# Shaping an antibody against a pentapeptide repeat protein

How does an antibody grip a surface where acidic, basic and amide side chains crowd around a small hydrophobic patch? Burying a polar group costs it its water, so it usually needs a partner in return. That is the problem posed by this site on a pentapeptide repeat-containing protein from Bradymonadaceae. All structures and effects on binding here are computed estimates, untested by experiment.

Target sequence: MDLPVFEGEVYERQDFSNGQSIGGEPYFRGEFYTCTFRDCDFNAADLSGVSFSDCTFEGCNLSVAKLDGTRLQDVYFKNCKLVGVDFSICGDFAFSVKFEQSNLHLASFWSKVMKRTQFIDCELIETNFTESDLSRSTFKDCDLSQAIFASTNLERADFRSARNFAIDPASNRVKKAKFSSTELAGLLYQFDLEIE

Starting antibody variable domains: VH: QVQLVQSGAEVKKPGASVKVSCKASGYTLEKSILGWFRQAPGQGLEWIGDIIHEVGYTNYNEIFKGKATMTADTSTNTAYMELSSLRSEDTAVYYCSRDNGAIGYQYWGQGTLVTVSS VL: DIQMTQRPDSLSASVGDRVTMSCKSSQSLGNSSSLPNRLTWYQQKPGQPPKLLIYWASNRASGVPDRFSGSGSGTDFTFTISSLQPEDIATYYCQNSYRYPYTFGQGTKVEIK

The predicted pose of the binder on its target:
Amino acid sequence: MDLPVFEGEVYERQDFSNGQSIGGEPYFRGEFYTCTFRDCDFNAADLSGVSFSDCTFEGCNLSVAKLDGTRLQDVYFKNCKLVGVDFSICGDFAFSVKFEQSNLHLASFWSKVMKRTQFIDCELIETNFTESDLSRSTFKDCDLSQAIFASTNLERADFRSARNFAIDPASNRVKKAKFSSTELAGLLYQFDLEIE
Amino acid sequence: QVQLVQSGAEVKKPGASVKVSCKASGYTLEKSILGWFRQAPGQGLEWIGDIIHEVGYTNYNEIFKGKATMTADTSTNTAYMELSSLRSEDTAVYYCSRDNGAIGYQYWGQGTLVTVSS
Amino acid sequence: DIQMTQRPDSLSASVGDRVTMSCKSSQSLGNSSSLPNRLTWYQQKPGQPPKLLIYWASNRASGVPDRFSGSGSGTDFTFTISSLQPEDIATYYCQNSYRYPYTFGQGTKVEIK
């Protein structure tokens, strides 16, 4: 079934949390190109099968939104709440996202290919990166408390300003990843060291 | 349409526990961020914490860790906040509020006065 | 933790007056000039829960009268009632909504002369 197309639109202060839709559609559906969603509520919204390309979400709540088969291509999340969002079930084709000042507590990127992804000033608490490809990605000013890195490709990733990470170098690919020389304790957590 | 109705006032002795309820209507409580706050008589507000019950998300203000426990009952669309080991300093009006993420804490319960006295 | 300080603690004004109060945070409530500062203003009338008036420093919530406005950035914020009405008697609070724990100012009480 063909999806309706929306291009260059700005949606402000819309409440999509209760199955509201756009363009006279029976539920939230469409292909969105170069659209901006500002101050919108997508809490628990069913975004299954929706496509977003070159879109910006600013000040939105997408906590526990359903992303089954959702396509995210060059999507920028600014100042968003994304608590408990499962990105692992998004469509794999051209998956590309950027996060700034966003809360990703309990979000999952399990097995996602997301090279060169930027996380800027984000809360990545208990975020699951298991089996993801984050090579050359940046974690600038991020809180990684209890973030899960298992079988994760972190080659050339930048952690120089990241905090509270725990990454086992033996179980992750960390070749040429960047760390602050004063914040290396997170690479040694598996040894239960007393570090002062 | 969104409405939060809290349980009635409570009088407790020091050392006891209290459980304040917050029944939601107009939305599915466990899928949204619900915040808890308190306000001592004549004082400003303190944030206790946030919960999204469906995904096991809790985020407590450090001063309430071990003191407050936030839970929910999905079958009754009701949230609970339990305070343990009550002291006279815990005398306050307690509020629940739904965080409308784009705007913040827009929908508030009417408040529950908890009085701790001997 | 980000501390929020409001001034004045209280004020008295006549109906129709312009009322201004300030809120100062111990840290910036945003990390970039291109992103809105995460500062919220509430009104609380006696015996009532808080009512959200302004979010992100300057955006009025739906249904909030035009006489209420907010401004400022970084650590310095201002709340203004352009023409005070009798129903505006309340205590006004600012809130850090940028970083956990969320914290509130001590309030500014507004009274009619």

Numbering runs sequentially along each chain. Each variant is built from, and compared with, the best design so far, called the working design.

## Heavy-chain Thr28→Ile and light-chain Asn31→Ser/Ser34→Asp/Arg38→Gln

What follows from changing CDR-H1 and CDR-L1 together?

The variant ranks better and becomes the working design. Light-chain Ser31 retains the hydrogen bond to target Asp121 but gives up packing against target Gln101, which light-chain Tyr98 takes on. Light-chain Gln38 keeps the hydrogen bond to target Asn79. Heavy-chain Ile28 has no consistent contact, and light-chain Asp34 sits near the like charge of target Glu100. No single mutation can be credited.

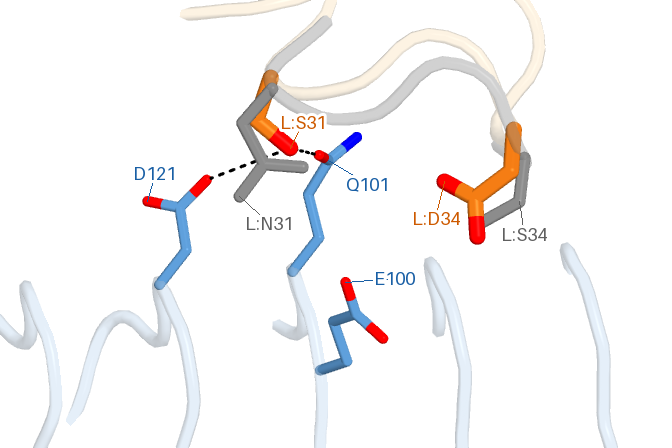
Light-chain Asn31→Ser/Ser34→Asp near target Glu100, Gln101 and Asp121, with old side chains gray, new ones orange and target residues blue. Dashes in these pictures mark polar contacts in a single prediction; the text goes by what most predictions agree on, which may be fewer bonds.

## Light-chain Ser31→Leu

How does a hydrophobic side chain fare at this CDR-L1 position?

The ranking is essentially unchanged, so serine stays. Leucine cannot supply serine's hydrogen bond to target Asp121, but it lies against both Asp121 and Asp141. The added packing may offset the lost bond.

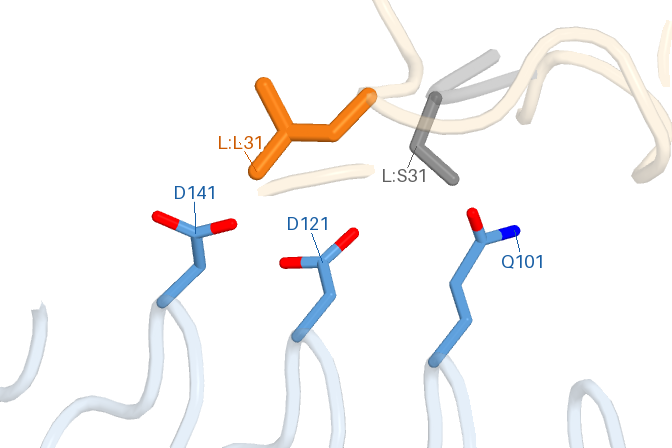
Light-chain Ser31→Leu with target Gln101, Asp121 and Asp141.

## Heavy-chain Ser32→Glu

What does a longer, acidic residue do in CDR-H1?

The modelled interaction gets weaker, and the mutation is dropped. Serine hydrogen-bonds to target Asn43, whereas glutamate only rests against it. The salt bridge from heavy-chain Arg98 to target Asp41 also disappears. A short hydroxyl side chain seems better matched to the target's amide.

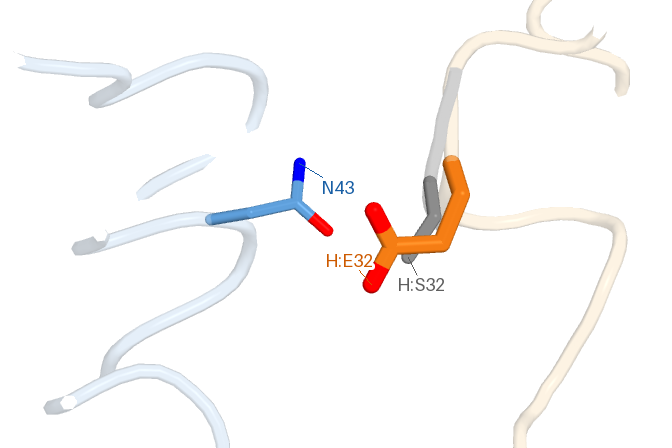
Heavy-chain Ser32→Glu beside target Asn43.

## Heavy-chain Gly56→Ser/Arg98→Thr and light-chain Ser31→Ile/Gln38→His

How does the antibody respond to these changes across three loops?

It underperforms badly in silico, and the set is discarded. No reliable pose emerges, so the new contacts are unknown. Previously, heavy-chain Gly56 grazed target Leu106 and heavy-chain Arg98 paired with target Asp41, while light-chain Ser31 and Gln38 hydrogen-bonded to target Asp121 and Asn79, respectively. The loss cannot be assigned to one mutation.

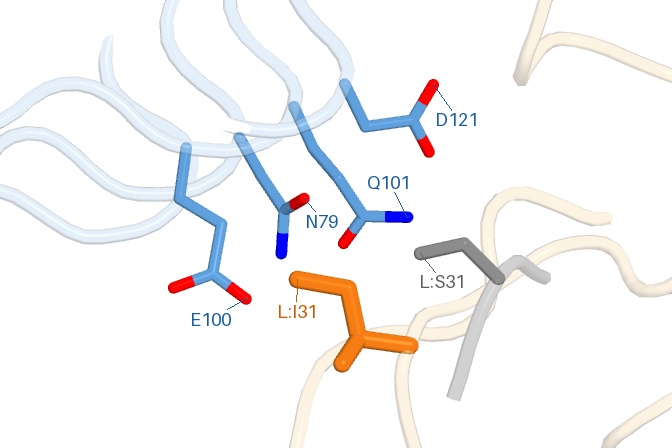
Light-chain Ser31→Ile with target Asn79, Glu100, Gln101 and Asp121.

## Light-chain Trp56→Asn

What happens when a large CDR-L2 aromatic becomes a small amide?

This variant outperforms the working design in silico and replaces it. Tryptophan lay against target Asp39, Gly59 and Asn79, while asparagine only brushes Asp39. Meanwhile, light-chain Asp34 gains a salt bridge to target Lys78. The bulky ring may have been poorly suited to these polar surroundings, and removing it may let CDR-L1 settle differently.

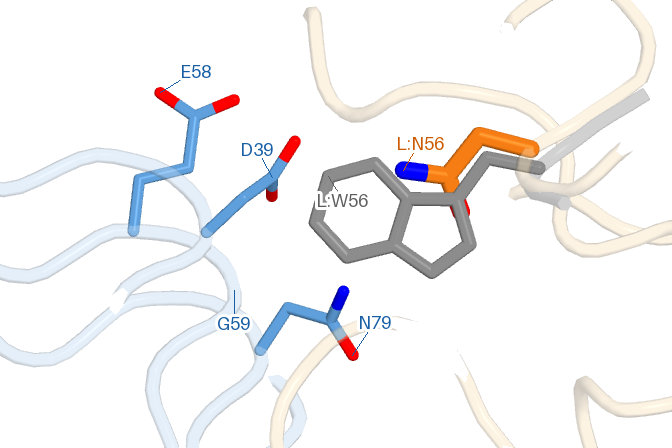
Light-chain Trp56→Asn near target Asp39, Glu58, Gly59 and Asn79.

## Light-chain Gln38→Leu

What comes of swapping this CDR-L1 amide for a hydrocarbon?

The variant ranks about level, and glutamine is retained. Hydrogen bonds to target Asn79 and Gln101 give way to packing against Asn79, and the bridge between light-chain Asp34 and target Lys78 is lost. These polar contacts appear replaceable, which cautions against crediting that bridge alone for the previous gain.

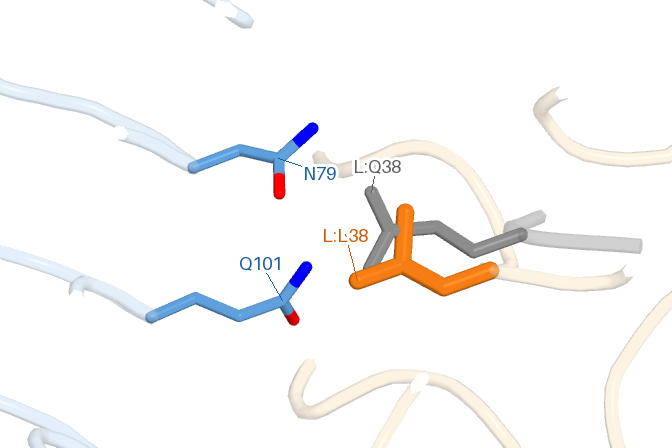
Light-chain Gln38→Leu with target Asn79 and Gln101.

## Heavy-chain Arg98→Met

How does an uncharged residue perform at the base of CDR-H3?

The modelled interaction gets much weaker, so arginine stays. The variant has no dependable pose, although by this stage arginine only skims target Ser17, Asp41 and Asn43. Those contacts do not explain so large a loss. Arginine may support the loop's shape or help balance the target's nearby negative charge.

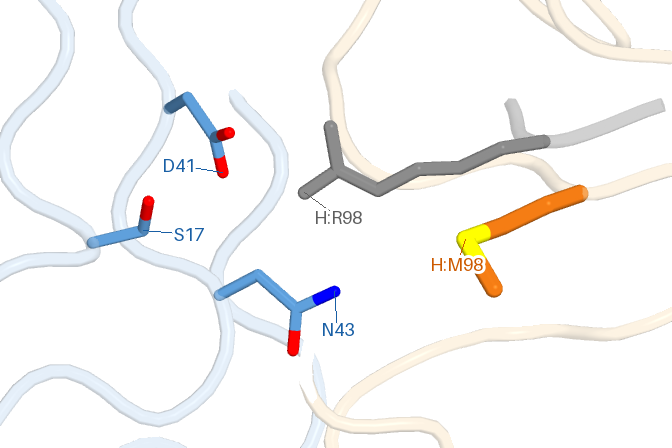
Heavy-chain Arg98→Met near target Ser17, Asp41 and Asn43.

## Heavy-chain Ile52→Tyr/Tyr57→Asp and light-chain Asp34→Ala/Tyr100→Trp

What results from redistributing aromatic and acidic side chains?

The variant ranks far worse and is set aside. It cannot be placed on the target with confidence. In the working design, heavy-chain Ile52 and Tyr57 together cover target Val64, Val83, His105 and Leu106. Light-chain Asp34 pairs with target Lys78, and light-chain Tyr100 touches target Glu123. Disturbing the hydrophobic patch is a plausible cause, but this combination cannot establish it.

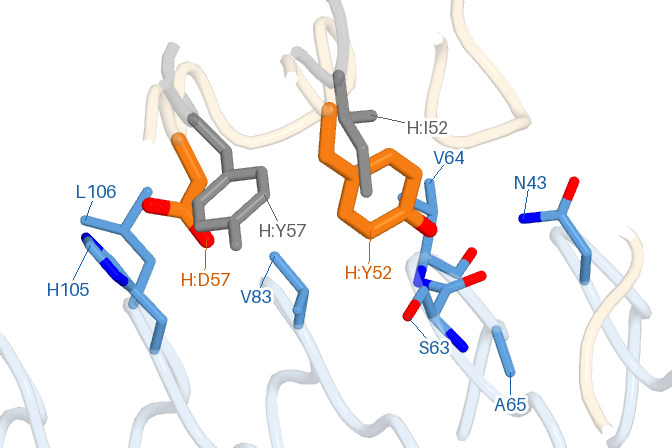
Heavy-chain Ile52→Tyr/Tyr57→Asp laid onto the earlier design's pose, near target Val64, Val83, His105 and Leu106.

## Heavy-chain Asp99→Gln and light-chain Tyr55→Val

What is the effect of neutralizing a CDR-H3 acid while shrinking a framework residue?

The pair underperforms in silico, and neither mutation is kept. Heavy-chain Asp99 formed a salt bridge with target Lys81, which glutamine merely touches. Light-chain Val55 loses tyrosine's faint contact with target Arg13 and Asp39, and heavy-chain Ala102 also leaves Asp39. Light-chain Tyr102 gains a hydrogen bond to target Lys81, and light-chain Gln38 gains packing against target Asn79, but these apparently fail to compensate. The lost charge pair is a likely, though unisolated, cause.

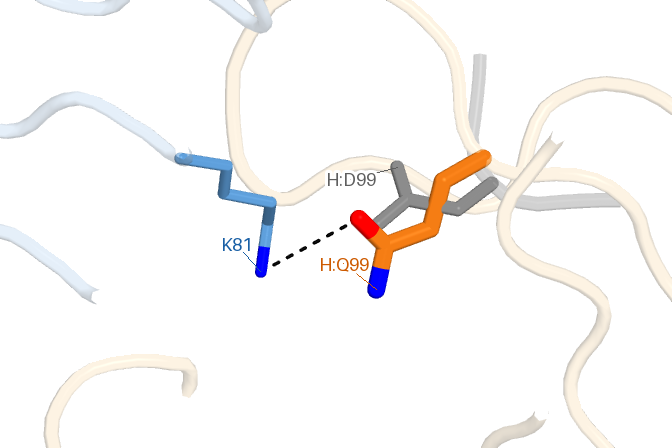
Heavy-chain Asp99→Gln beside target Lys81.

## Heavy-chain Ser32→Gly/Ala102→Leu

How does trimming CDR-H1 combine with adding bulk to CDR-H3?

The result ranks much worse, leaving the working design in place. No trustworthy pose is found. Glycine lacks the hydroxyl that bonded to target Asn43, and leucine may be too large where alanine fitted against target Asp39.

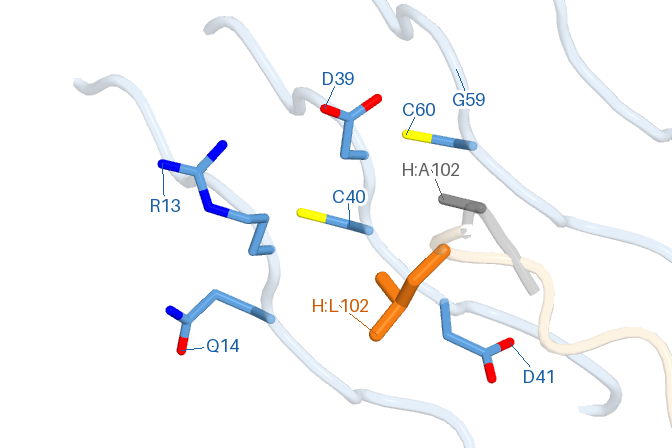
Heavy-chain Ala102→Leu near target Arg13, Asp39, Asp41 and Gly59.

## Heavy-chain Ser32→Gly

What does the glycine mutation do alone?

The modelled interaction weakens, less severely than with the pair, and serine stays. Glycine hardly reaches target Asn43, and light-chain Asp34 loses its bridge to target Lys78. Both glycine and glutamate forfeit the Asn43 hydrogen bond, suggesting that it matters. The milder loss here also implies that heavy-chain Ala102→Leu added to the previous decline.

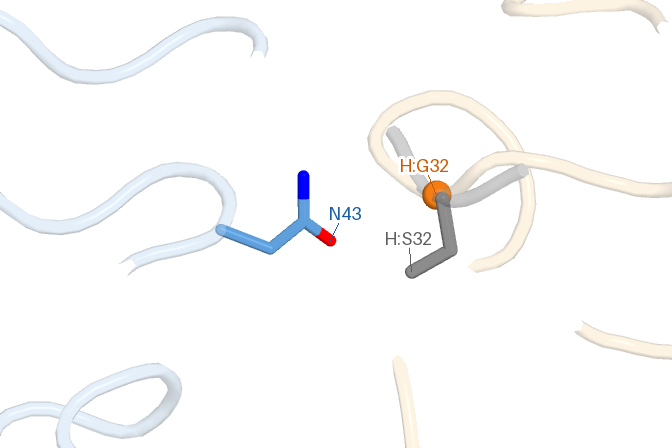
Heavy-chain Ser32→Gly beside target Asn43.

## Light-chain Asn37→Pro/Tyr100→Phe

What follows from placing proline in CDR-L1 and removing a CDR-L3 hydroxyl?

The variant ranks better, and both mutations enter the working design. Light-chain position 37 has no lasting target contact before or after. Phenylalanine gives up tyrosine's packing against target Glu123 and only grazes target Asn103. The contacts do not explain the gain. Proline might stiffen its loop, but neither mutation is tested alone.

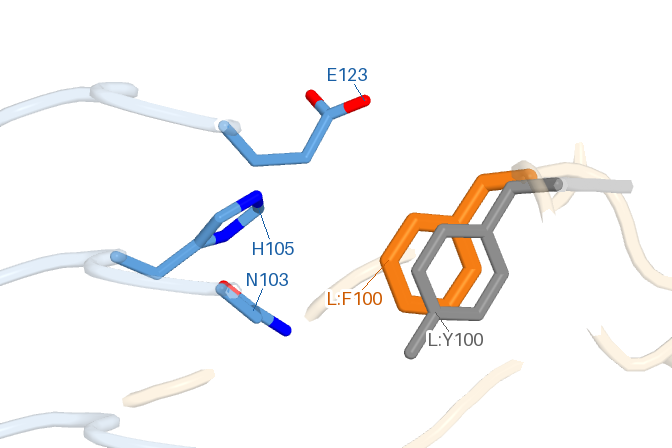
Light-chain Tyr100→Phe near target Asn103, His105 and Glu123.

## Heavy-chain Tyr57→Asp

How does this CDR-H2 mutation behave by itself?

It ranks far worse and is rejected. No credible pose remains. Tyrosine spreads its ring over target Val83, His105 and Leu106, a largely hydrophobic surface that a short, charged side chain is poorly equipped to cover. This mutation could have been enough to account for the decline of the earlier combination containing it.

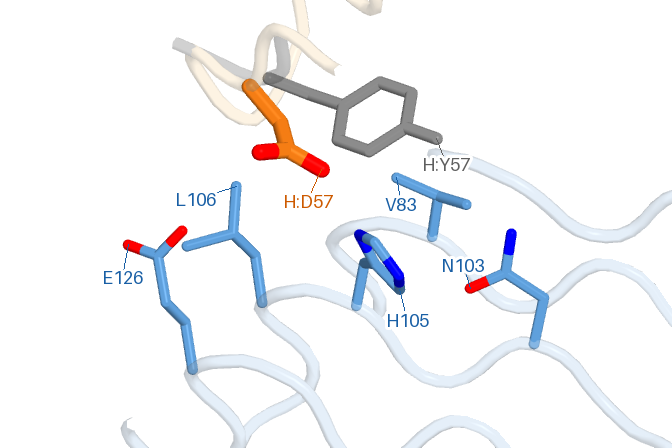
Heavy-chain Tyr57→Asp laid onto the earlier design's pose, near target Val83, His105, Leu106 and Glu126.

## Heavy-chain Val55→Thr/Gly101→Leu and light-chain Ser31→Val/Tyr55→Thr

What happens when these four positions all take branched side chains?

The modelled interaction becomes far weaker, and none of the mutations is adopted. The variant's placement is too uncertain to show contacts. Beforehand, heavy-chain Val55 lay against target Val64, and the backbone of heavy-chain Gly101 hydrogen-bonded to target Lys81. Light-chain Ser31 engaged target Gln101 and Asp121, while light-chain Tyr55 brushed target Arg13 and Asp39. Replacing glycine could distort CDR-H3, but the effects cannot be separated.

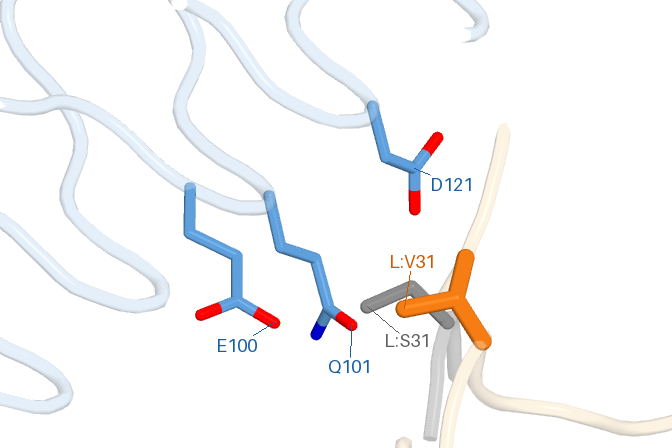
Light-chain Ser31→Val laid onto the earlier design's pose, with target Glu100, Gln101 and Asp121.

## Heavy-chain Tyr57→Asn

How does a neutral amide fare at this CDR-H2 position?

It underperforms by a wide margin in silico, so tyrosine remains. Again there is no reliable pose. Since asparagine resembles aspartate without the charge, the shared problem is probably the loss of the ring that covers target Val83, His105 and Leu106.

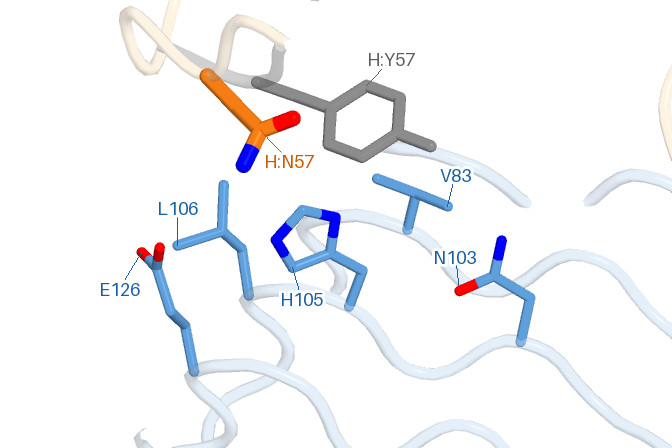
Heavy-chain Tyr57→Asn near target Val83, His105, Leu106 and Glu126.

## The resulting design

The best design overall carries heavy-chain Thr28→Ile and light-chain Asn31→Ser/Ser34→Asp/Asn37→Pro/Arg38→Gln/Trp56→Asn/Tyr100→Phe. It ranks far better than the starting antibody, and its interface is confidently predicted.

Final sequences: VH: QVQLVQSGAEVKKPGASVKVSCKASGYILEKSILGWFRQAPGQGLEWIGDIIHEVGYTNYNEIFKGKATMTADTSTNTAYMELSSLRSEDTAVYYCSRDNGAIGYQYWGQGTLVTVSS VL: DIQMTQRPDSLSASVGDRVTMSCKSSQSLGSSSDLPPQLTWYQQKPGQPPKLLIYNASNRASGVPDRFSGSGSGTDFTFTISSLQPEDIATYYCQNSYRFPYTFGQGTKVEIK

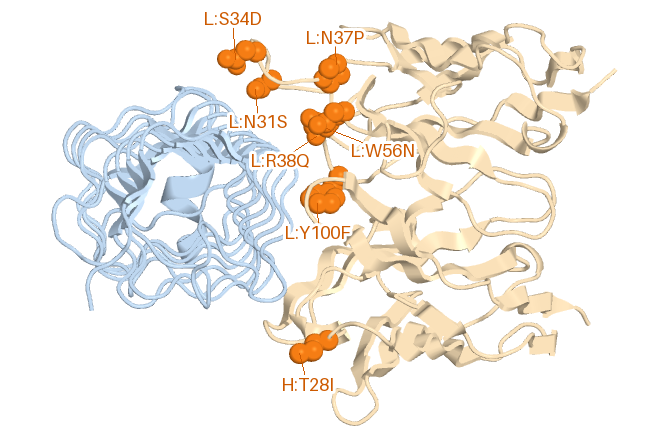
The final complex, with the target pale blue, the antibody pale orange and side chains that differ from the start shown as orange spheres.

## What this target asks of a binder

The predictions favor hydrophobic cover from CDR-H2, surrounded by well-placed polar partners. Heavy-chain Tyr57 supplies a ring for target Val83, His105 and Leu106, while heavy-chain Ile52 and Val55 meet target Val64. Target Asn43 suits the small hydroxyl of heavy-chain Ser32. Target Lys81 pairs with the acid of heavy-chain Asp99 and the backbone of heavy-chain Gly101. Heavy-chain Arg98 is favored despite its slight contact.

On the light chain, Asp34 pairs with target Lys78, Leu35 lies alongside that lysine, and Tyr98 and Arg99 engage target Asp121, though these roles are not tested individually. Light-chain positions 31 and 38 each accept leucine without gain, and light-chain position 56 does better with asparagine than tryptophan.

The predictions argue against short polar residues at heavy-chain position 57, losing the heavy-chain Ser32 hydroxyl or replacing heavy-chain Arg98. More tentatively, they disfavor neutralizing heavy-chain Asp99 or enlarging heavy-chain Ala102.